Student: The target here is a DUF86 domain-containing protein from Anaerolineae, and the binder is an antibody Fv with a heavy chain (H:) and a light chain (L:). Residues are numbered sequentially along each chain.

Target sequence: MNERDKTRLADMLDAARTAVAFTVGRTRESLDSDLMFTFAAVRAIEIVGEAAAQVSQPAREQLNHIPWHNIIGMRNRIVHEYMNVDNDIVWEVLTRNLPFLIRQLEKFNSETDDIEPS

Starting design: VH: EVKLVESEGGLVQPGSSMKFSCTASGFTFSKSYMAWVRQVPGKGLEWVANILAKGRIKDYLDSLKSRFIISRDNAKNILYLQMSSLKSEDTATYYCARWTSKSSSYYWGQGTTLTVSS VL: DIVMTQSQKFMSTSVGDRVSVTCKASQNINNYLAWYQQKPGQSPKALIYSASNRASGVPDRFTGSGSGTDFTLTINNVQSEDLAYFCQQYLSDSLTFGGGTKLEIK

Here is the predicted structure of the unmutated complex.
């Protein structure tokens, strides 16, 4: 795995952890009432998708347990038509999809140390 | 072309042990997440276990983890499933499977049938 | 575990018909859903991933739809032979499958 791919994987993991951390002390309804939270969550989700799109095909095959298509396309499911943000989908991404991604990246790093070298 | 070829199945008695192998080609096996999935007559498809590329991280269906061991030989490109204390409910077709990163789905071997019967 | 339910085990249909196969998840799985086709005596083959994306080489008469908990595989212009269709979720480490739906084609 080349150094650019390792950087992109680290960016994915960092952005995913950041997005999930934003949910501490918040509820689904917080996305409707706290615009700063919503903007930060959506931006972190975009970073995950952008970084994932830059991971090379050989590296994706090396982490073949990650559902790459779903992760790369995740932003497009959140934002439709202008600035319409589907906050139900944002909440599901923050509370289900990203915790799942974090576990898969942590499993890979646990075997290889390629994402977070000691 | 990806190929997954399972070893021959068999008929065994309850309480017996059996080991399946799966010979892989057409991809870098030593860098790939692998799995076993079984098809139980009348009950359908059931994920059994998965193993990450170096073989350090393994996940099992909870009901099977006391009796089934997934392992791999990366020098020979072989995936294994060791099954012990076999029961009639373990009768199934067992598939070697690889998660396909491009299309977020399993690619399946041809399958091998285990019958556990007295 | 996330339980995947295909409520119809068998569906009778005719060549040329349009058929809808349904799948329900016990929890919200977003679009983390695959459909597989299985012919008698063969292993499953990937048909749809991400709820609505066709796998390579799959004809456009197969259409996947739905998100969240309710999913549909629509088959237009049904061809002659009995086939089975299975849904599968992949949002959890413990992957689960629907019980399958078999088409009986006349």
């Amino acid at each position: 795995m080349n150094e650019r791919d390792k950087t992109r994987l680290a960016d994915m993991l960092d952005a995913a952890r950041t997005a999930v951390a934003f949910t501490v002390g918040r509820t689904r309804e917080s996305l409707d009432s706290d615009l700063m939270f919503t903007f930060a969550a959506v931006r972190a989700i975009e970073i995950v998708g952008e970084a994932a799109a830059q991971v090379s095909q050989p590296a994706r095959e090396q982490l073949n347990h990650i559902p790459w298509h779903n992760i790369i396309g995740m932003r497009n499911r959140i934002v439709h038509e202008y600035m319409n943000v589907d906050n139900d989908i944002v909440w599901e991404v923050l509370t289900r999809n990203l915790p799942f991604l974090i576990r898969q990246l942590e499993k890979f790093n646990s075997e290889t140390d390629d994402i977070e070298p000691s | 072309e990806v190929k997954l070829v399972e070893s021959e199945g068999g008929l065994v008695q309850p309480g017996s042990s059996m080991k399946f192998s799966c010979t892989a080609s057409g991809f870098t096996f030593s860098k790939s997440y692998m799995a076993w999935v079984r098809q139980v007559p009348g009950k359908g498809l059931e994920w059994v276990a998965n193993i990450l590329a170096k073989g350090r991280i393994k996940d099992y269906l909870d009901s099977l983890k006391s009796r089934f061991i997934i392992s791999r030989d990366n020098a020979k490109n072989i995936l294994y499933l060791q099954m012990s204390s076999l029961k009639s409910e373990d009768t199934a077709t067992y598939y070697c499977a690889r998660w396909t990163s491009k299309s977020s789905s399993y690619y399946w071997g041809q399958g091998t049938t285990l019958t556990v019967s007295s | 575990d996330i339980v995947m339910t295909q409520s119809q085990k068998f569906m009778s249909t005719s060549v040329g018909d349009r058929v809808s196969v349904t799948c329900k998840a016990s929890q919200n799985i977003n679009n983390y859903l695959a459909w597989y086709q299985q012919k008698p005596g063969q292993s499953p083959k990937a048909l749809i991933y991400s709820a609505s994306n066709r796998a390579s080489g799959v004809p456009d008469r197969f259409t996947g739809s739905g998100s969240g908990t309710d999913f549909t595989l629509t088959i237009n212009n049904v061809q002659s032979e009995d086939l089975a269709y299975f849904c599968q979720q992949y949002l959890s480490d413990s992957l689960t499958f629907g019980g399958g739906t078999k088409l009986e084609i006349k």

How does this starting design sit?

Tutor: It covers a surface built from several target helices and the loop from Asn64 to Pro67. The first and third heavy-chain CDR loops sit over target Gln57, Gln62, Asn64 and His65, while the second lies along target Lys107 and Glu111, with several backbone hydrogen bonds to Glu111. The light chain covers target Arg77, Asn70, Asn97 and Phe100, and L:Asp93 forms salt bridges with target Arg103 and Lys107. All of this, poses and binding effects alike, is computed from modelled structures, and no experiment has tested it.

Student: The first step pairs two mutations, H:Ser32→Trp and L:Tyr90→Arg. H:Ser32 only grazes target Asn64, but L:Tyr90 rests against target Pro67 and Asn70 and hydrogen-bonds Asn70. If both go into the binder, is the complex more or less stable?

Tutor: Much less stable, by prediction, so the parent stays as it is. The model finds no reliable placement for either new residue. Replacing an aromatic ring beside Pro67 with a charged chain is a plausible part of the problem, but the pair can't be separated.

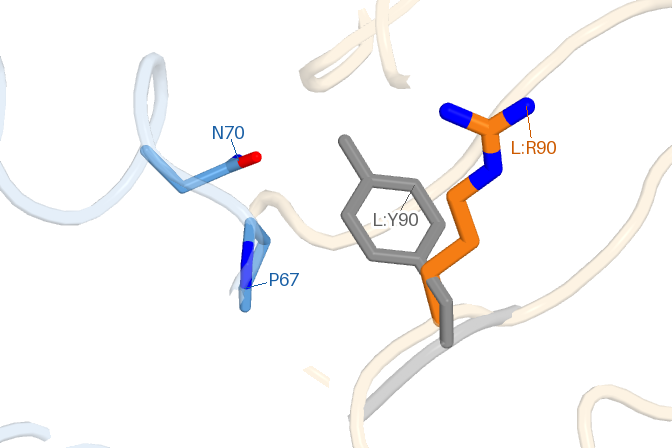
L:Tyr90→Arg laid onto the earlier design's pose, near target Pro67 and Asn70; the old side chain is gray, the new one orange and the target's residues blue. Only one of the repeated predictions is pictured each time, with dashes for its possible hydrogen bonds; some don't hold up in repeat predictions, and the text doesn't count them.

Student: Next is H:Ser101→Lys, in CDR-H3. The serine is small and sits against target Asn64. Does lysine tighten or loosen the grip on the target?

Tutor: It loosens it a great deal, according to the prediction, and serine stays in the parent. The modelled lysine has no dependable position. Target Arg60 is close by, so repulsion between two positive charges may contribute.

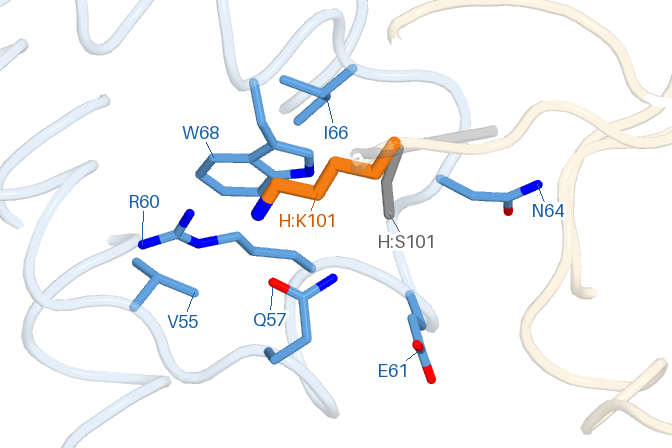
H:Ser101→Lys laid onto the earlier design's pose, with target Val55, Gln57, Arg60, Glu61, Asn64, Ile66 and Trp68.

Student: Then L:Asn30→Glu, in CDR-L1. The asparagine hydrogen-bonds target Arg77, and glutamate would bring a negative charge to that arginine. Good idea or bad idea for binding?

Tutor: Bad idea; predicted binding drops sharply, and the parent keeps asparagine. The expected partnership with Arg77 doesn't appear in any trustworthy pose. Target Glu92 is also near, and its negative charge may make an added acid unwelcome.

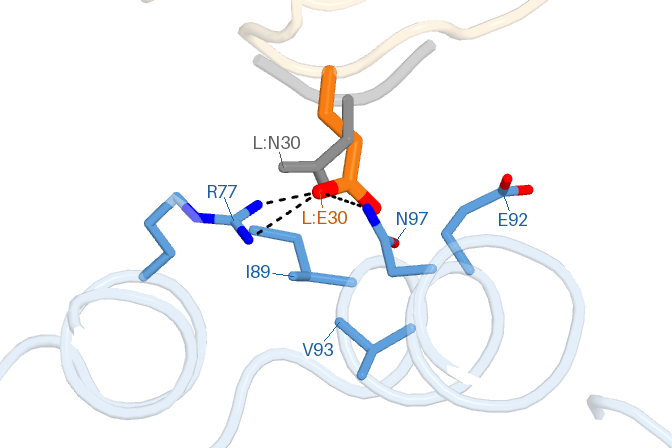
L:Asn30→Glu, with target Arg77, Ile89, Glu92, Val93 and Asn97.

Student: What about the shorter acid, L:Asn30→Asp, combined with H:Ile57→Tyr? H:Ile57 lies against target Lys107 and Glu111, and its backbone hydrogen-bonds Glu111. Does binding get worse or better with this variant?

Tutor: Worse, most likely, though not as drastically as with glutamate; neither mutation is carried forward. L:Asp30 does form a salt bridge with target Arg77 and a hydrogen bond to Asn97. H:Tyr57 keeps its backbone bond but loses its side-chain contact with Glu111. Contacts from H:Lys31 to Gln62 and from L:Leu91 to Arg96 also disappear. The new salt bridge evidently doesn't make up for the whole change, but which mutation costs more is unresolved.

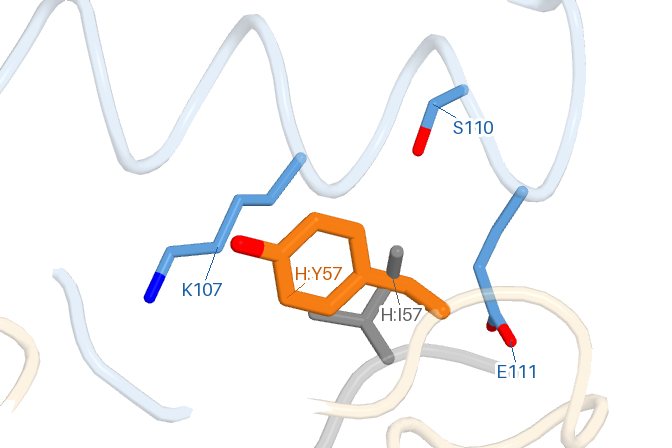
H:Ile57→Tyr, with target Lys107, Ser110 and Glu111.

Student: The next step joins H:Arg56→Asn and H:Lys102→Arg. H:Arg56 lies along target Glu111, bonding to it through its own backbone and also from its side chain to Glu111's backbone. H:Lys102 rests on target Gln57. Is the pair expected to increase affinity?

Tutor: No; a large decrease is expected, and both original residues remain. Neither replacement settles into a convincing pose. Asparagine is shorter than arginine and lacks its positive charge, which could matter beside the acidic Glu111. Still, the two effects can't be told apart.

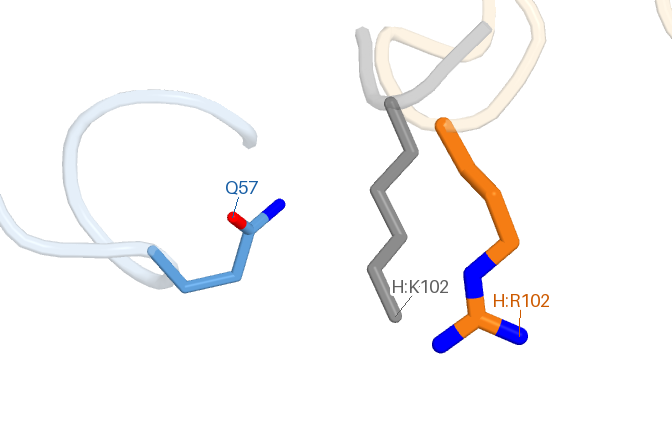
H:Lys102→Arg laid onto the earlier design's pose, with target Gln57.

Student: Help me understand the effect of L:Leu91→Met on how well the binder recognises the target. In CDR-L3, the leucine nestles among target Arg96, Asn97 and Phe100.

Tutor: Recognition suffers in the prediction, so leucine stays. Methionine still meets Arg96 and Phe100, and its backbone gains a hydrogen bond to Arg103, but the contact with Asn97 goes. Some heavy-chain contacts with Lys107, Asn64 and Gln57 are lost too. Methionine's more flexible chain may fill this spot less well.

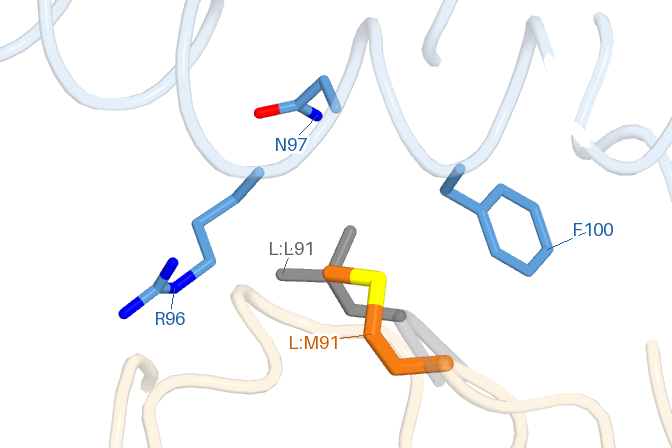
L:Leu91→Met, with target Arg96, Asn97 and Phe100.

Student: Now two aromatics become arginines: H:Trp99→Arg and L:Tyr49→Arg. H:Trp99 covers target Asn64 and His65, with a backbone hydrogen bond to Asn64, and L:Tyr49 sits against target His69. Is the complex more or less stable?

Tutor: Far less stable, as modelled, and the parent is unchanged. Neither arginine can be placed with confidence. The likely cost is the loss of two broad aromatic surfaces, though how it divides between them is unknown.

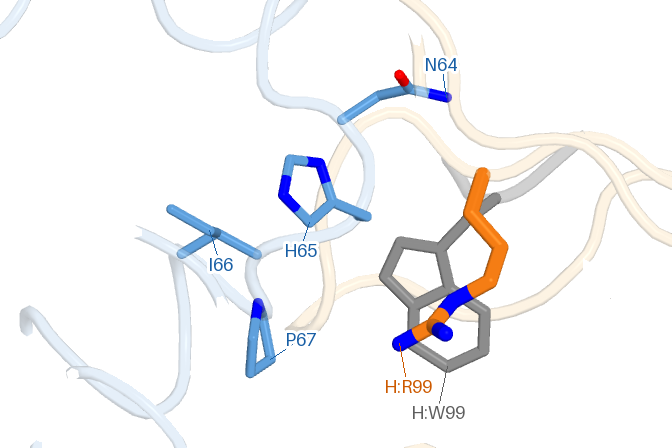
H:Trp99→Arg laid onto the earlier design's pose, with target Asn64, His65, Ile66 and Pro67.

Student: H:Lys31→Leu comes next, in CDR-H1, where the lysine's chain lies against target Gln62. Does leucine tighten or loosen the grip?

Tutor: Tighten it, the prediction says, and H:Leu31 joins the parent. Yet leucine touches the same Gln62, so the contact at this position doesn't explain the gain. One possibility is that lysine's charge had no partner here and was better removed.

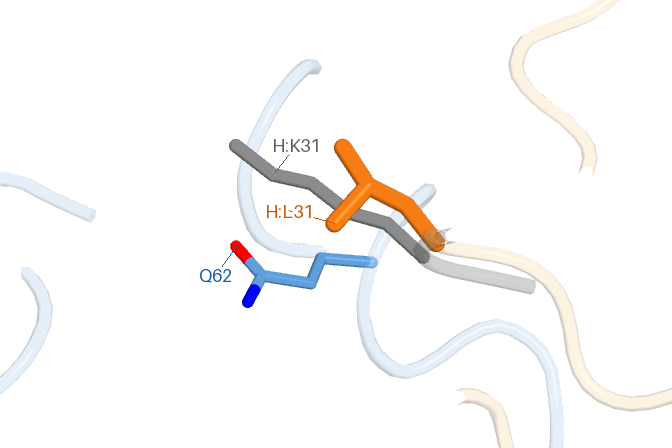
H:Lys31→Leu, with target Gln62.

Student: With H:Leu31 in place, back to CDR-L3 for L:Leu91→Phe. The leucine still touches target Arg96, Asn97 and Phe100. An aromatic ring near Phe100: good idea or bad?

Tutor: Bad idea; predicted binding drops, and leucine is kept. Phenylalanine reaches Arg96 and Phe100 but, like methionine, loses Asn97. H:Leu52 gains contact with Glu111, while nearby CDR-L1 residues lose contacts with Glu92, Arg77 and Asn97. The larger ring may be crowding its neighbours.

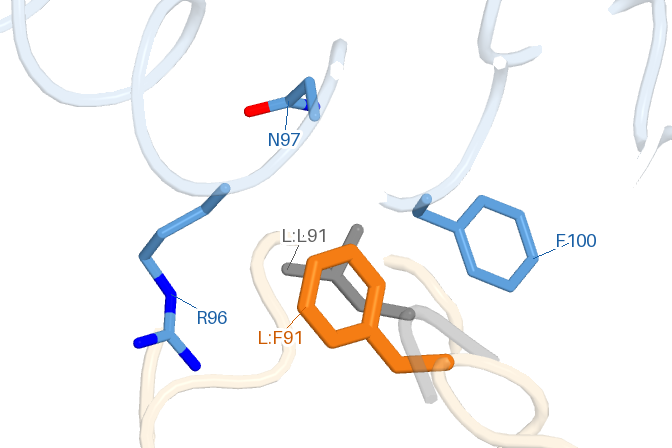
L:Leu91→Phe, with target Arg96, Asn97 and Phe100.

Student: Then H:Ser101→Tyr with L:Asn28→Tyr. In the current parent, H:Ser101 hydrogen-bonds target Glu61 and touches Asn64, while L:Asn28 hydrogen-bonds and touches Glu92. Does binding get worse or better?

Tutor: Most likely neither; the prediction is about level, so the parent isn't replaced. H:Tyr101 spreads over Arg60, Glu61 and Asn64, and L:Tyr28 stays against Glu92, but both side chains give up their hydrogen bonds. Around them, H:Leu31 trades its Gln62 contact for a backbone bond to Asn64, H:Leu52 gains His65 and Glu111, and H:Trp99 loses its backbone bond to Asn64 and its contact with His65. Gains and losses seem to offset each other.

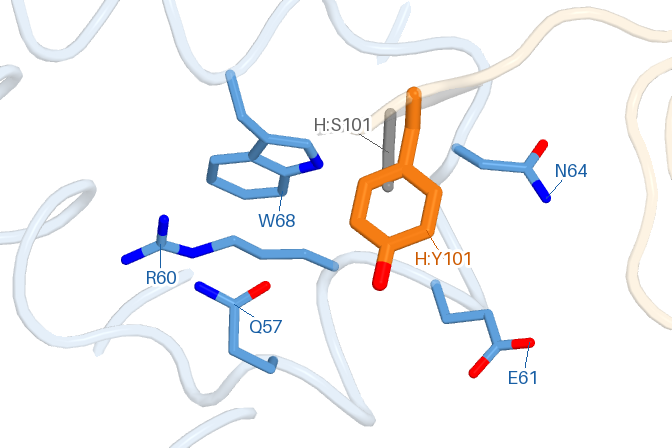
H:Ser101→Tyr, with target Gln57, Arg60, Glu61, Asn64 and Trp68.

Student: What about a small polar swap at the same place, H:Ser101→Asn, replacing the serine that bonds Glu61 and touches Asn64? Is affinity expected to rise?

Tutor: No; a decrease is expected, and serine stays. That is surprising, because asparagine keeps Glu61 and Asn64 and adds hydrogen bonds to Gln57 and to the backbone of Arg60. The contacts don't explain the result; they only show that more hydrogen bonds needn't mean better predicted binding.

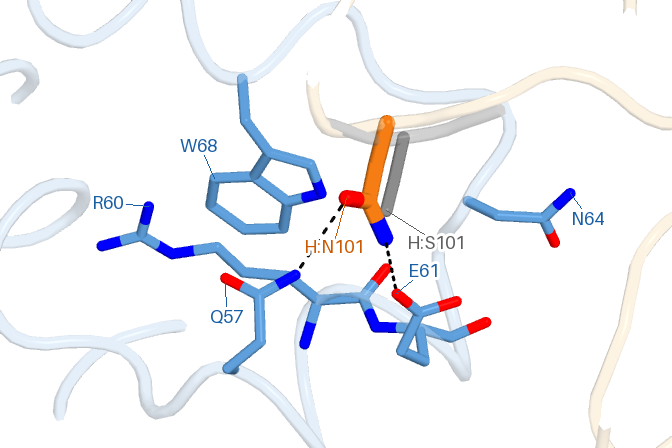
H:Ser101→Asn, with target Gln57, Arg60, Glu61, Asn64 and Trp68.

Student: How does L:Tyr32→Ile affect recognition? This CDR-L1 tyrosine touches target Pro67, Asn70, Asn97 and Phe100, and hydrogen-bonds Asn97.

Tutor: Recognition suffers badly in the prediction, and tyrosine remains. Isoleucine has no pose worth trusting. It has neither the ring nor the hydroxyl, so it probably can't replace both the broad contact and the hydrogen bond.

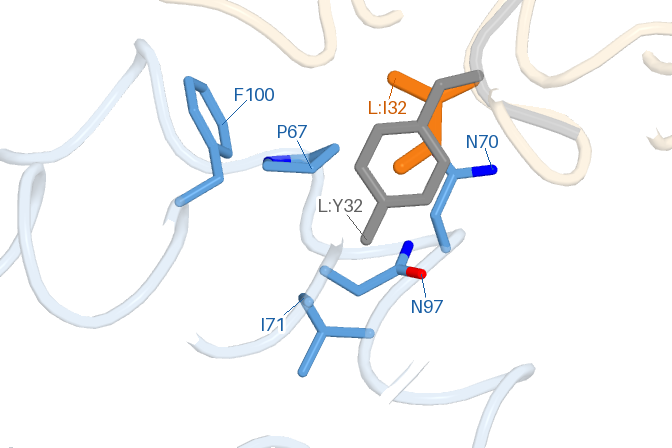
L:Tyr32→Ile, with target Pro67, Asn70, Ile71, Asn97 and Phe100.

Student: In CDR-H3, H:Ser104 hydrogen-bonds target Asn70. If H:Ser104→Val goes in, is the complex more or less stable?

Tutor: Much less stable, by prediction, so the parent keeps serine. Valine touches Pro67 instead, and L:Leu91 loses its contact with Asn97. Valine's nonpolar side chain can't hydrogen-bond Asn70, which is the likeliest reason.

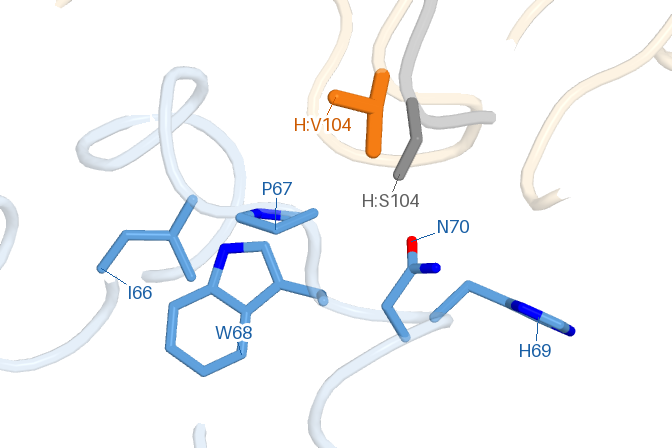
H:Ser104→Val, with target Ile66, Pro67, Trp68, His69 and Asn70.

Student: Next, L:Tyr32→Trp alongside H:Asp59→Ser. The tyrosine's contacts are as before, and H:Asp59 forms a salt bridge with target Lys107. Does the pair tighten or loosen the grip?

Tutor: Loosen it, in the model's estimate, and neither is adopted. Tryptophan keeps the tyrosine's neighbours and adds Ile71, but the hydrogen bond to Asn97 is gone. H:Ser59 has only a faint contact with Lys107, while H:Leu52 gains Glu111. Losing the salt bridge is a plausible cost, as is losing the hydrogen bond; the pair doesn't say which dominates.

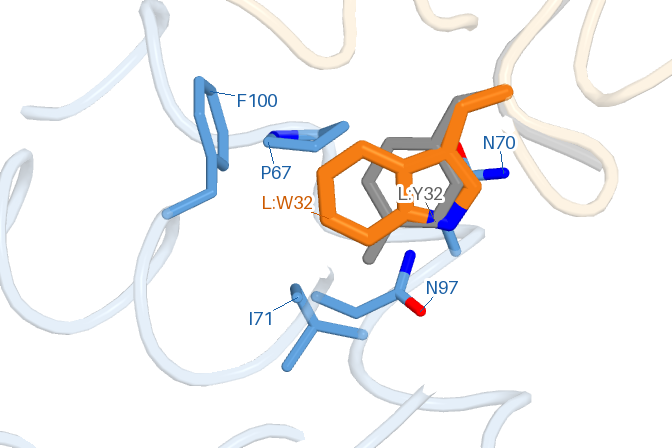
L:Tyr32→Trp, with target Pro67, Asn70, Ile71, Asn97 and Phe100.

Student: And H:Tyr33→Ser with L:Asn28→Leu? H:Tyr33 lies against target Asn64 and His65, with a backbone bond to Asn64; L:Asn28 touches and hydrogen-bonds Glu92. Good idea or bad idea?

Tutor: Good idea; predicted affinity rises, and both mutations enter the parent. H:Ser33 keeps the backbone bond and adds one from its side chain to Asn64. L:Leu28 gives up its hydrogen bond but touches both Glu92 and Arg96. Nearby, H:Ser32 now hydrogen-bonds Asn64 and H:Leu52 reaches His65. A small polar residue may suit Asn64 better than a bulky ring, but the credit can't be divided between the two mutations.

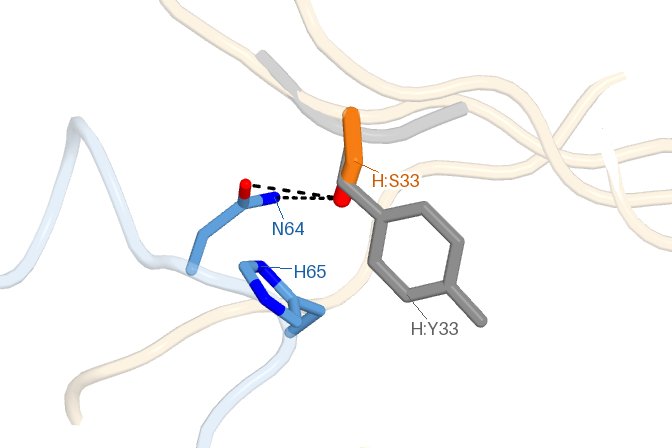
H:Tyr33→Ser, with target Asn64 and His65.

Student: So which design is best overall, and how does it compare with the start?

Tutor: The best is this latest parent, carrying H:Lys31→Leu, H:Tyr33→Ser and L:Asn28→Leu. It is predicted to bind far better than the starting design, and its modelled interface is confident.

Final design: VH: EVKLVESEGGLVQPGSSMKFSCTASGFTFSLSSMAWVRQVPGKGLEWVANILAKGRIKDYLDSLKSRFIISRDNAKNILYLQMSSLKSEDTATYYCARWTSKSSSYYWGQGTTLTVSS VL: DIVMTQSQKFMSTSVGDRVSVTCKASQLINNYLAWYQQKPGQSPKALIYSASNRASGVPDRFTGSGSGTDFTLTINNVQSEDLAYFCQQYLSDSLTFGGGTKLEIK

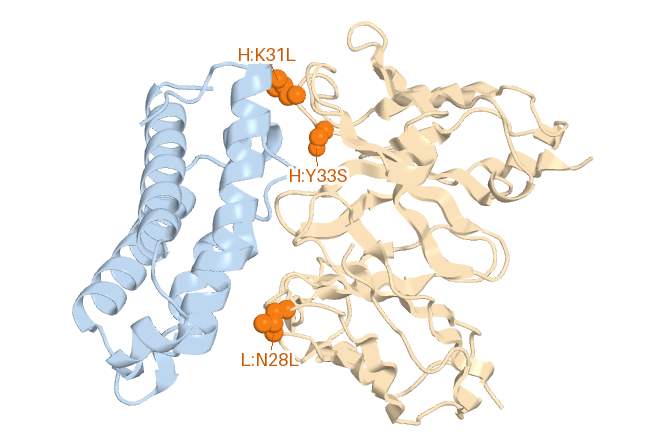
The whole final complex, with the target pale blue, the binder pale orange and the side chains that differ from the start shown as orange spheres.

Student: What does this target want from a binder, then?

Tutor: The predictions favor shape and polarity matched position by position. Around target Asn64, they favor leucine over lysine at H:31 and small serines at H:33 and H:101. The H:33 lesson is tentative because it came with L:Leu28, and at H:101 lysine and asparagine both do worse, while tyrosine, tested only in a pair, merely holds level. H:Ser104 should stay small and polar for Asn70.

On the light chain, L:Tyr32 needs both its ring and its hydrogen bond to Asn97: isoleucine fares far worse, and tryptophan worse in a pair. L:Leu91 fits beside Arg96, Asn97 and Phe100 better than methionine or phenylalanine. L:30 favors neutral asparagine, since glutamate does much worse and aspartate worse in a pair, despite its salt bridge with Arg77.

Keeping the aromatics H:Trp99, L:Tyr49 and L:Tyr90 looks prudent, as does keeping H:Arg56 and H:Ile57 near Glu111 and H:Asp59 opposite Lys107, though these were changed only in pairs. L:Asp93, with its salt bridges to Arg103 and Lys107, was never varied, so its importance is only inferred.

What to avoid, on these predictions, is putting arginine in place of a buried aromatic, adding charge because one opposite partner is nearby, or counting new hydrogen bonds as proof of improvement.